Scientist: The target is an SRPBCC domain-containing protein from Xanthocytophaga: MTQATTVQKSILINAPTAKVWHAITDPAMIKQLFFGTTVESEWKVGGPIVYHGEWEGNSYIDKGTILQLEPEKRFQHTYWSSVSGTTDAPENYATITYEITQEGNQSRLAITQDNVISEKTGDGWQQLLENMKKILETNS

The starting minibinder is: NSSASEDAEREMLRKIVAVLREVLSSPEDYREILRAVLRKHGERIAVSDSDDSARLLIDALVDVLAQYGFPMPAIKLILHMIEQQ

In silico complex, binder last:
């Protein structure tokens, strides 16, 4: 059993909270920002959420259960990936939390992931946040 | 052609190195991940009939990052950055 750790990263985005919220919940935005990833969910607390994707012809599934869904404020779900090398069992799930707070005319997007094997995961999140910021600030 | 495959593999490794140095904030993390990728790559080469060693190297990278817990969107962004090198 690896020791559980938590990673948190945030970034300030020059965009309204609604736009940041759509980036993490709107299927068209998700497909754009996450490189062709599609999402399947009824968007209900307690219900499933499944992401489908591929890289170079290799398909994968990221899935979990929605724990919190508070428009423009908080989106939390559990998370397991078919490429993780672990079985699809409760002990191998993480929890990912997105939080959006308004800071003046800008929005802060924070991402927290618990139960990570390595703090290195944070560098991945940082890169994603920077890419999201770039794209959201380019589109008016 | 073995020589062409070695050239493609070397070029892919150069791109991976460049992107990992940009993405990973710690030199220790960079070295640890790169070593893991090369070890995984060697394992895949040993059991593969494929002549596309550059693709196998990418597959090894994905496996290693996923095993370290990188979210798949982050891994796909990294692959995109490699393509842009």

Where do they meet?

Colleague: Binder residues 68 to 80 lie against the target's Phe35, Trp55, Tyr60 and helix around Gly124, while binder carboxylates pair with target Lys120. All structures and effects here come from a model's assessment of the interface, not from measurement.

Scientist: I'll name binder residues first, then their target partners. Round one changes Leu24 to Phe, Gly69 to Ser and Leu77 to Asn. Leu24 touches Asp123, Gly69 bonds to Thr121, and Leu77 meets Phe35, Gln127, Leu128 and Asn131. Is complex formation favoured or disfavoured?

Colleague: Favoured, in the prediction. Phe24 adds Lys120, Ser69 reaches Gln113 and Val116, and Asn77 hydrogen-bonds to Gln127's backbone. Any could contribute. This becomes the template, the best design so far, on which substitutions build until it is beaten.

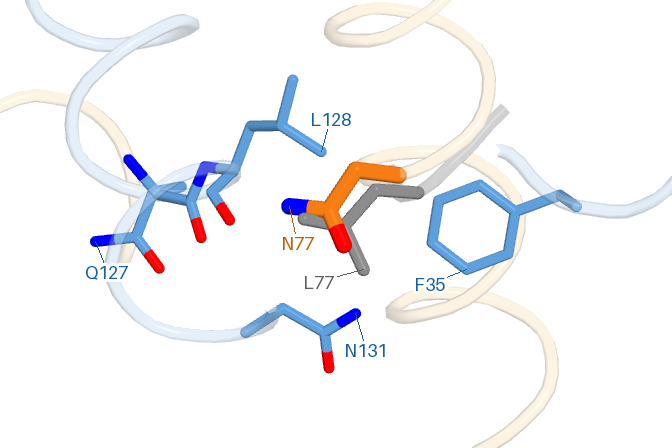
Binder Leu77 (gray) to Asn (orange), with target Phe35, Gln127, Leu128 and Asn131 (blue). The close-ups each come from a single predicted structure, whose polar contacts are dashed; the text goes by what most predictions agree on, which may be fewer bonds.

Scientist: Glu22 grazes Gln127, Val62 rests on Trp55, and Ser69's backbone bonds to Gln113. Which way would Glu22 to Leu, Val62 to Tyr and Ser69 to Pro move binding?

Colleague: Sharply downward, as modelled. Those Trp55 and Gln113 contacts disappear. Proline lacks a backbone NH and may distort the loop, while tyrosine may fit poorly.

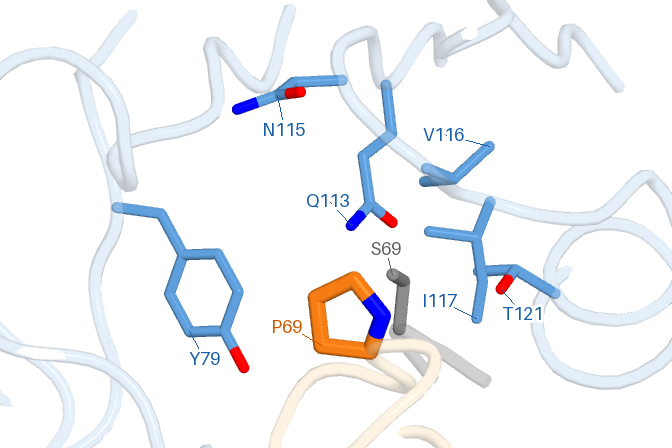
Ser69 to Pro, with target Gln113, Val116 and Thr121.

Scientist: Lys15 has no steady partner, Lys76 bonds to Tyr60 and the Phe35 and Glu54 backbones, and Asn77 to Gln127. Do Lys15 to Arg, Lys76 to Arg and Asn77 to Leu damage the interface?

Colleague: Yes, predicted binding suffers. Arg76 keeps lysine's bonds, but Leu77 trades its hydrogen bond for packing, possibly a poor exchange.

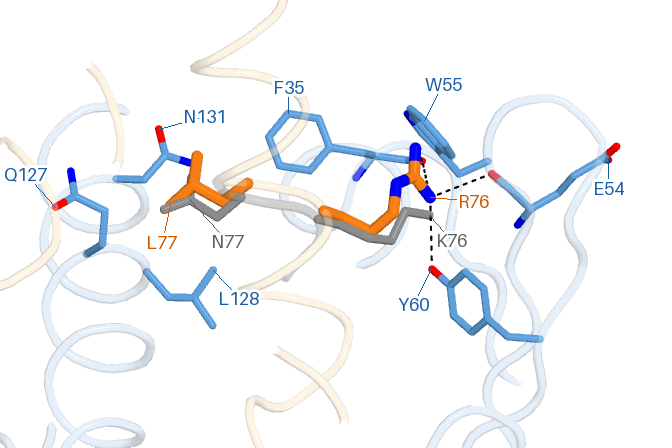
Lys76 to Arg and Asn77 to Leu, with target Phe35, Tyr60 and Gln127.

Scientist: Say we engineer Val23 to His, Arg55 to Gln and Asn77 to Ile. Val23 touches Asp123 and Gln127, Arg55 pairs with Glu56, and Asn77 bonds to Gln127. Gain, loss or no change?

Colleague: A large predicted loss. His23 bonds to Gln127, but that apparently cannot offset losing Arg55's salt bridge and Asn77's hydrogen bond.

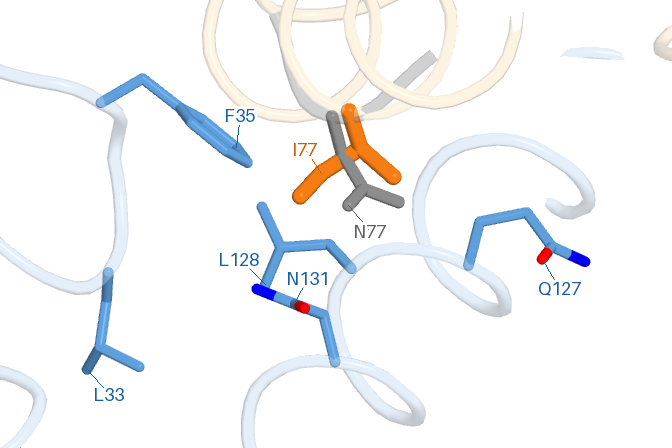
Asn77 to Ile, with target Phe35, Gln127 and Leu128.

Scientist: Ser25 brushes Asp123, Tyr68 contacts Ser118, Lys120 and Thr121, and Ala74 sits on Gly124. Should Ser25 to Asn, Tyr68 to Arg and Ala74 to Asp be avoided?

Colleague: Together, yes; computed binding drops steeply. The binder shifts, and none of the new residues holds a contact. Burying a carboxylate against Gly124 is plausibly costly.

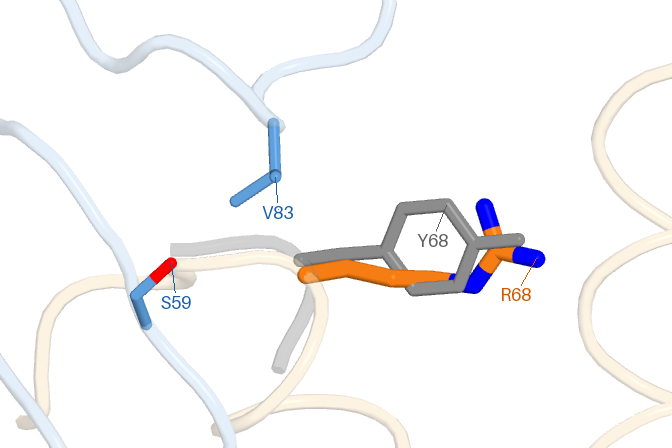
Tyr68 to Arg, old binder overlaid on the new pose, with target Ser59 and Val83.

Scientist: Asp59 bonds to Trp55, Phe70 covers Lys120, Thr121 and Gly124, and Leu79 leans on Trp55. Might Asp59 to Pro, Phe70 to Tyr and Leu79 to Lys weaken binding?

Colleague: Yes, much poorer binding is expected. Tyr70 bonds to Lys120's backbone and Lys79 still meets Trp55, but Pro59 loses contact and probably disrupts its helix.

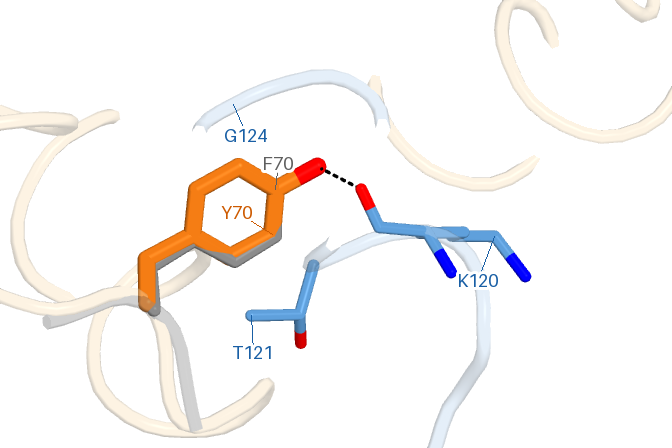
Phe70 to Tyr, with target Lys120, Thr121 and Gly124.

Scientist: Phe24 touches Lys120 and Asp123, while Lys76 and Asn77 bond to target backbone. Do Phe24 to Trp, Lys76 to Met and Asn77 to Lys favour the complex?

Colleague: It is strongly disfavoured in the model. Trp24 bonds to Asp123, but Met76 and Lys77 offer only packing, suggesting the lost hydrogen bonds matter.

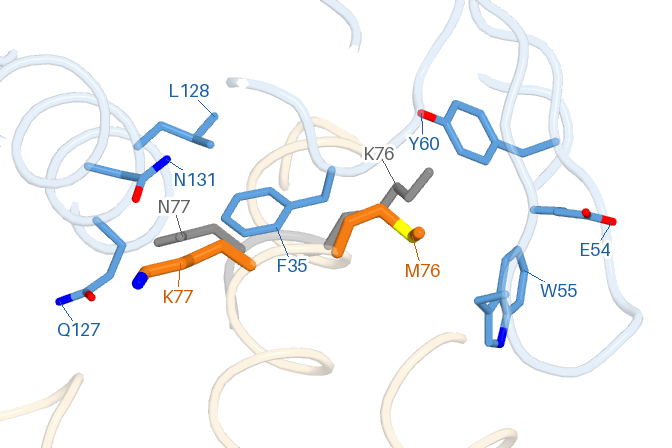
Lys76 to Met and Asn77 to Lys, with target Phe35, Glu54 and Gln127.

Scientist: Ser25 skims Asp123, Ile58 skims Trp55 and Glu56, and Phe70 lies along the target helix. Where do Ser25 to Arg, Ile58 to Arg and Phe70 to Met move binding?

Colleague: Predicted binding stays about level, and the template stands. Arg58 pairs with Glu56 and Met70 retains Thr121 and Gly124, while binder Asp59 loses its Trp55 bond. Gains and losses may cancel.

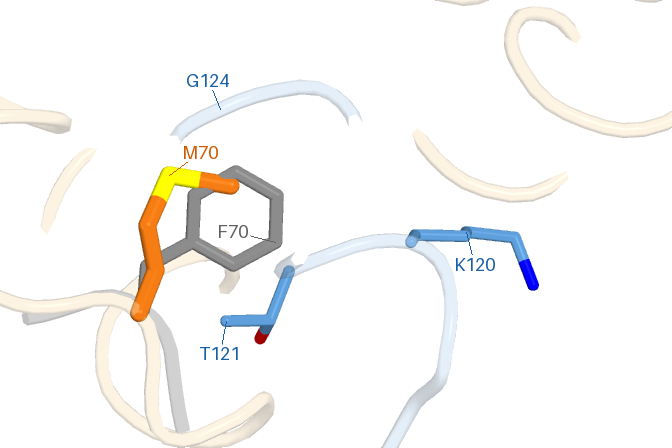
Phe70 to Met, with target Lys120, Thr121 and Gly124.

Scientist: Phe24 and Tyr68 both touch Lys120, and Ala66 meets Val83. Would Phe24 to Tyr, Ala66 to Glu and Tyr68 to Ile harm the interface?

Colleague: Yes, severely, the model predicts. No reliable pose emerges, so contacts cannot explain it, though glutamate may dislike the hydrophobic Val83.

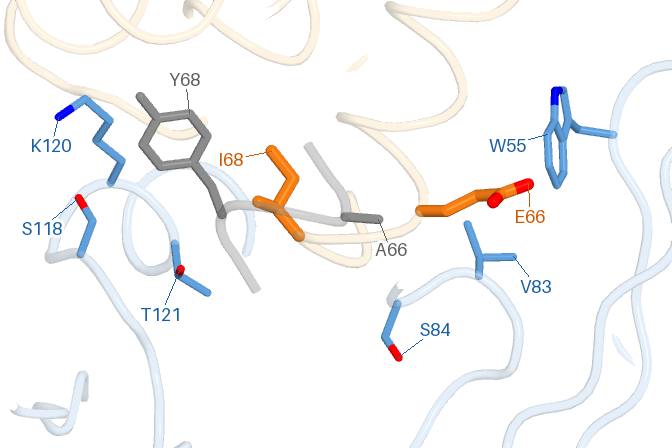
Tyr68 to Ile and Ala66 to Glu, overlaid on the template's pose, with target Val83 and Lys120.

Scientist: Take Ser69 to Glu, Phe70 to Lys and Met72 to Leu. Ser69 bonds to Gln113, Phe70 covers Gly124, and Met72 nestles among Trp55, Tyr60, Asp62 and Val83. Gain or loss?

Colleague: A large computed loss, with the binder's placement uncertain. New charges in this closely packed stretch could be responsible.

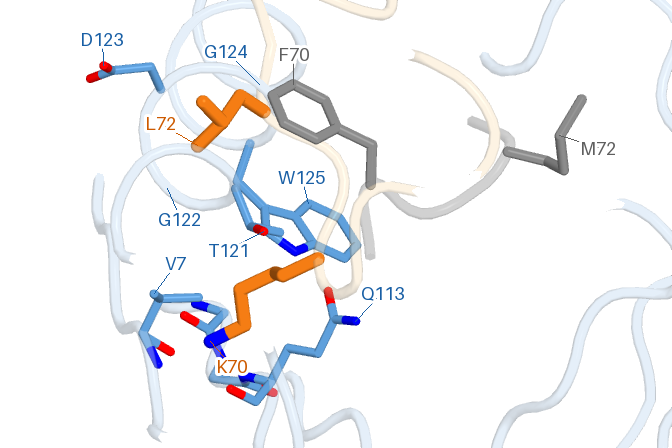
Met72 to Leu and Phe70 to Lys, overlaid on the template's pose, with target Gln113, Thr121 and Trp125.

Scientist: Glu32 pairs with Lys120, Ser69 meets Gln113 and Val116, and Met81 grazes Gln127. Should we avoid Glu32 to Leu, Ser69 to Ala and Met81 to Phe?

Colleague: As a set, yes; predicted binding drops. Ala69 and Phe81 keep similar contacts, so Leu32's inability to form the salt bridge is a plausible cause.

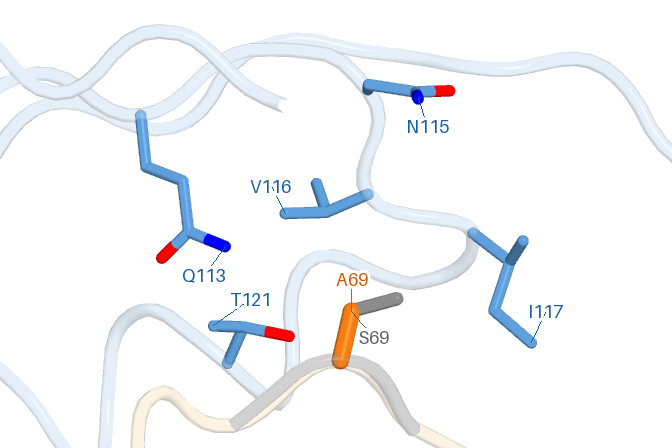
Ser69 to Ala, with target Gln113, Val116 and Ile117.

Scientist: Asp29 pairs with Lys120, which Phe70 also touches, and Ala66 rests on Val83. Might a variant with Asp29 to Phe, Ala66 to Ser and Phe70 to Tyr bind more poorly?

Colleague: Yes, that is expected. Ser66 keeps Val83 and Tyr70 bonds to Lys120's backbone, but that lysine loses its salt bridges to binder positions 29 and 32, perhaps leaving its charge uncompensated.

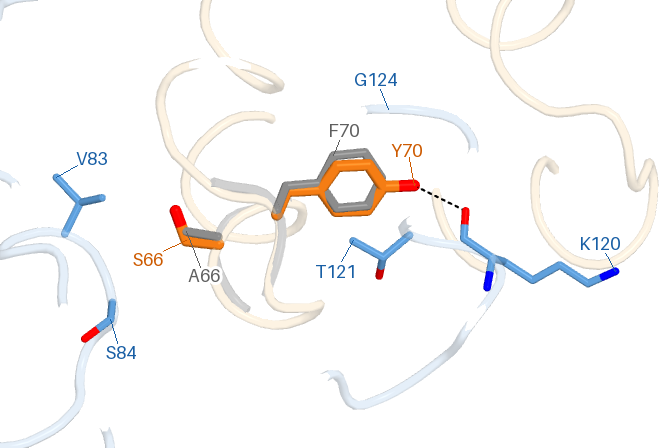
Phe70 to Tyr and Ala66 to Ser, with target Val83, Lys120 and Gly124.

Scientist: Asp49 lacks a steady partner, Tyr68 meets Ser118, Lys120 and Thr121, and Ala74 touches Gly124. Is the complex favoured or disfavoured by Asp49 to Gly, Tyr68 to Asn and Ala74 to Val?

Colleague: Favoured, by prediction, and this becomes the template. Asn68 keeps the backbone bond to Thr121, Val74 also reaches Trp125, and binder Ser25 bonds to Asp123, although Asp29's salt bridge goes. Valine may fill space beside the target's glycine, but no substitution is isolated.

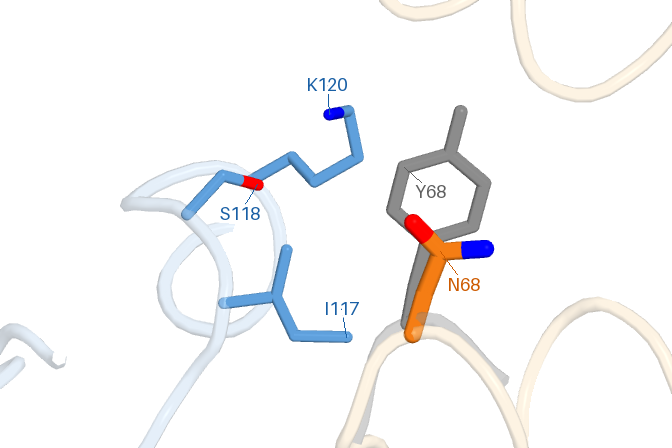
Tyr68 to Asn, with target Ile117, Ser118 and Lys120.

Scientist: Phe24 and Glu32 engage Lys120, and Pro71 sits against Tyr79, Gln113 and Trp125. In what direction would Phe24 to Lys, Glu32 to Asn and Pro71 to Leu move binding?

Colleague: Far downward, as computed, with no dependable pose. Lys24 might repel Lys120, and losing proline might loosen the loop.

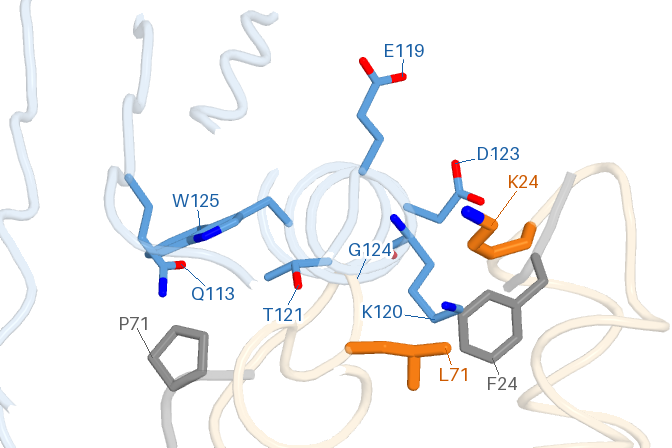
Pro71 to Leu and Phe24 to Lys, overlaid on the template's pose, with target Lys120 and Trp125.

Scientist: Gln67 brushes Ser84 and Ile117, Phe70 covers Gly124, and Pro71 meets Trp125. Do Gln67 to Arg, Phe70 to Ile and Pro71 to Leu damage the interface?

Colleague: Yes, predicted binding suffers greatly, and the pose is unresolved. Both Leu71 variants fare badly, which suggests proline's shape matters, though other substitutions accompany it.

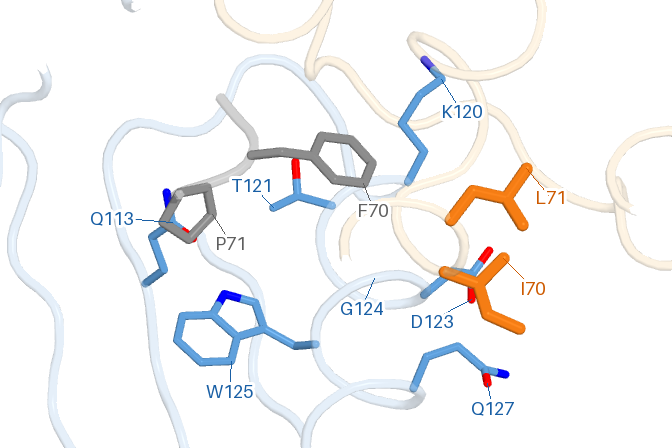
Phe70 to Ile and Pro71 to Leu, overlaid on the template's pose, with target Gln113, Gly124 and Trp125.

Scientist: Suppose we make Glu22 to Ala, Phe24 to Trp and Ala66 to Gln. Glu22 skims Gln127, Phe24 touches Lys120, and Ala66 meets Val83. Gain, loss or neither?

Colleague: A modelled loss. Trp24 and Gln66 bond to the backbones of Lys120 and Val83, but binder Ser25 and Asp59 lose their hydrogen bonds. The added bulk may displace neighbours.

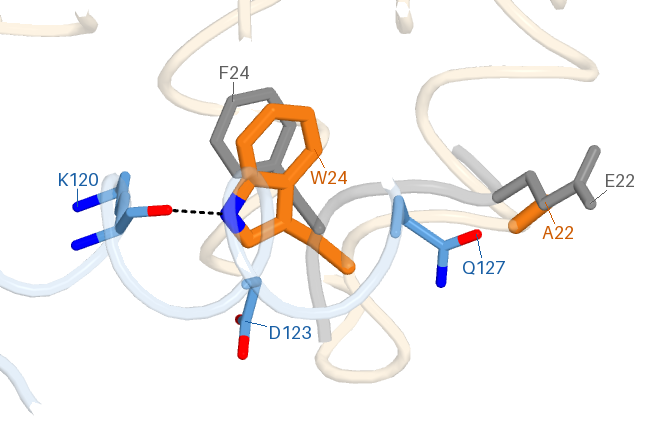
Phe24 to Trp and Glu22 to Ala, with target Lys120, Asp123 and Gln127.

Scientist: Ser26 grazes Asp123, Leu79 rests on Trp55, and His80 on Phe35. Should Ser26 to Leu, Leu79 to Glu and His80 to Arg be avoided?

Colleague: In combination, yes; expected binding falls sharply. Arg80 adds a bond to Asn131, but Glu79 gives up Trp55 and lies near Glu56, where repulsion is likely.

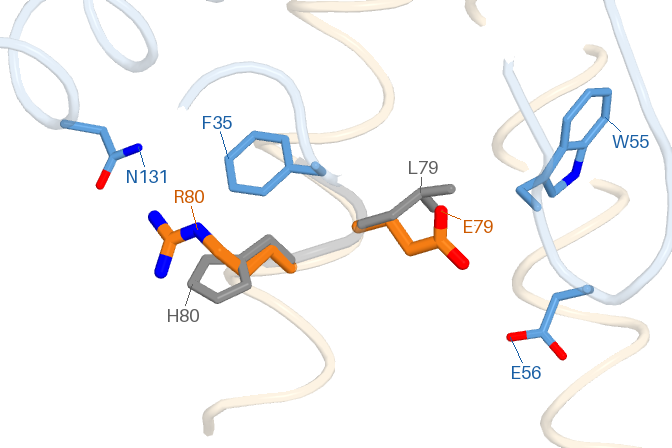
Leu79 to Glu and His80 to Arg, with target Phe35, Trp55, Glu56 and Asn131.

Scientist: Which design comes out best?

Colleague: The predicted best carries Phe24, Ser69 and Asn77 from round one, plus Gly49, Asn68 and Val74 from round thirteen: NSSASEDAEREMLRKIVAVLREVFSSPEDYREILRAVLRKHGERIAVSGSDDSARLLIDALVDVLAQNSFPMPVIKNILHMIEQQ

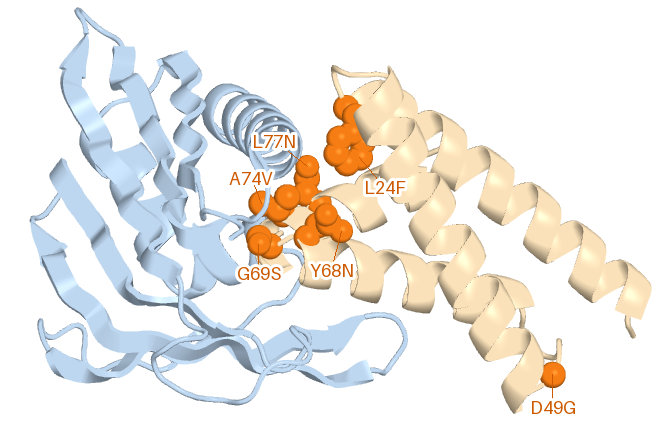
The final complex, target pale blue and binder pale orange, with side chains that differ from the start as orange spheres.

Scientist: So what does this target want?

Colleague: The predictions favour a hydrophobic centre on the binder: Phe70, Pro71 and Val74 against the target helix, with Val62, Met72 and Leu79 around Trp55. Methionine appears tolerable at 70. Around that centre they favour small residues at 66 and 69, Lys76 and Asn77 bonding to target backbone, and Phe24 and an acidic Glu32 beside Lys120.

Because substitutions come in groups, individual preferences remain inferences. Still, the predictions argue against proline at binder positions 59 or 69, replacing Pro71, and charges at 66, 70, 74 or 79.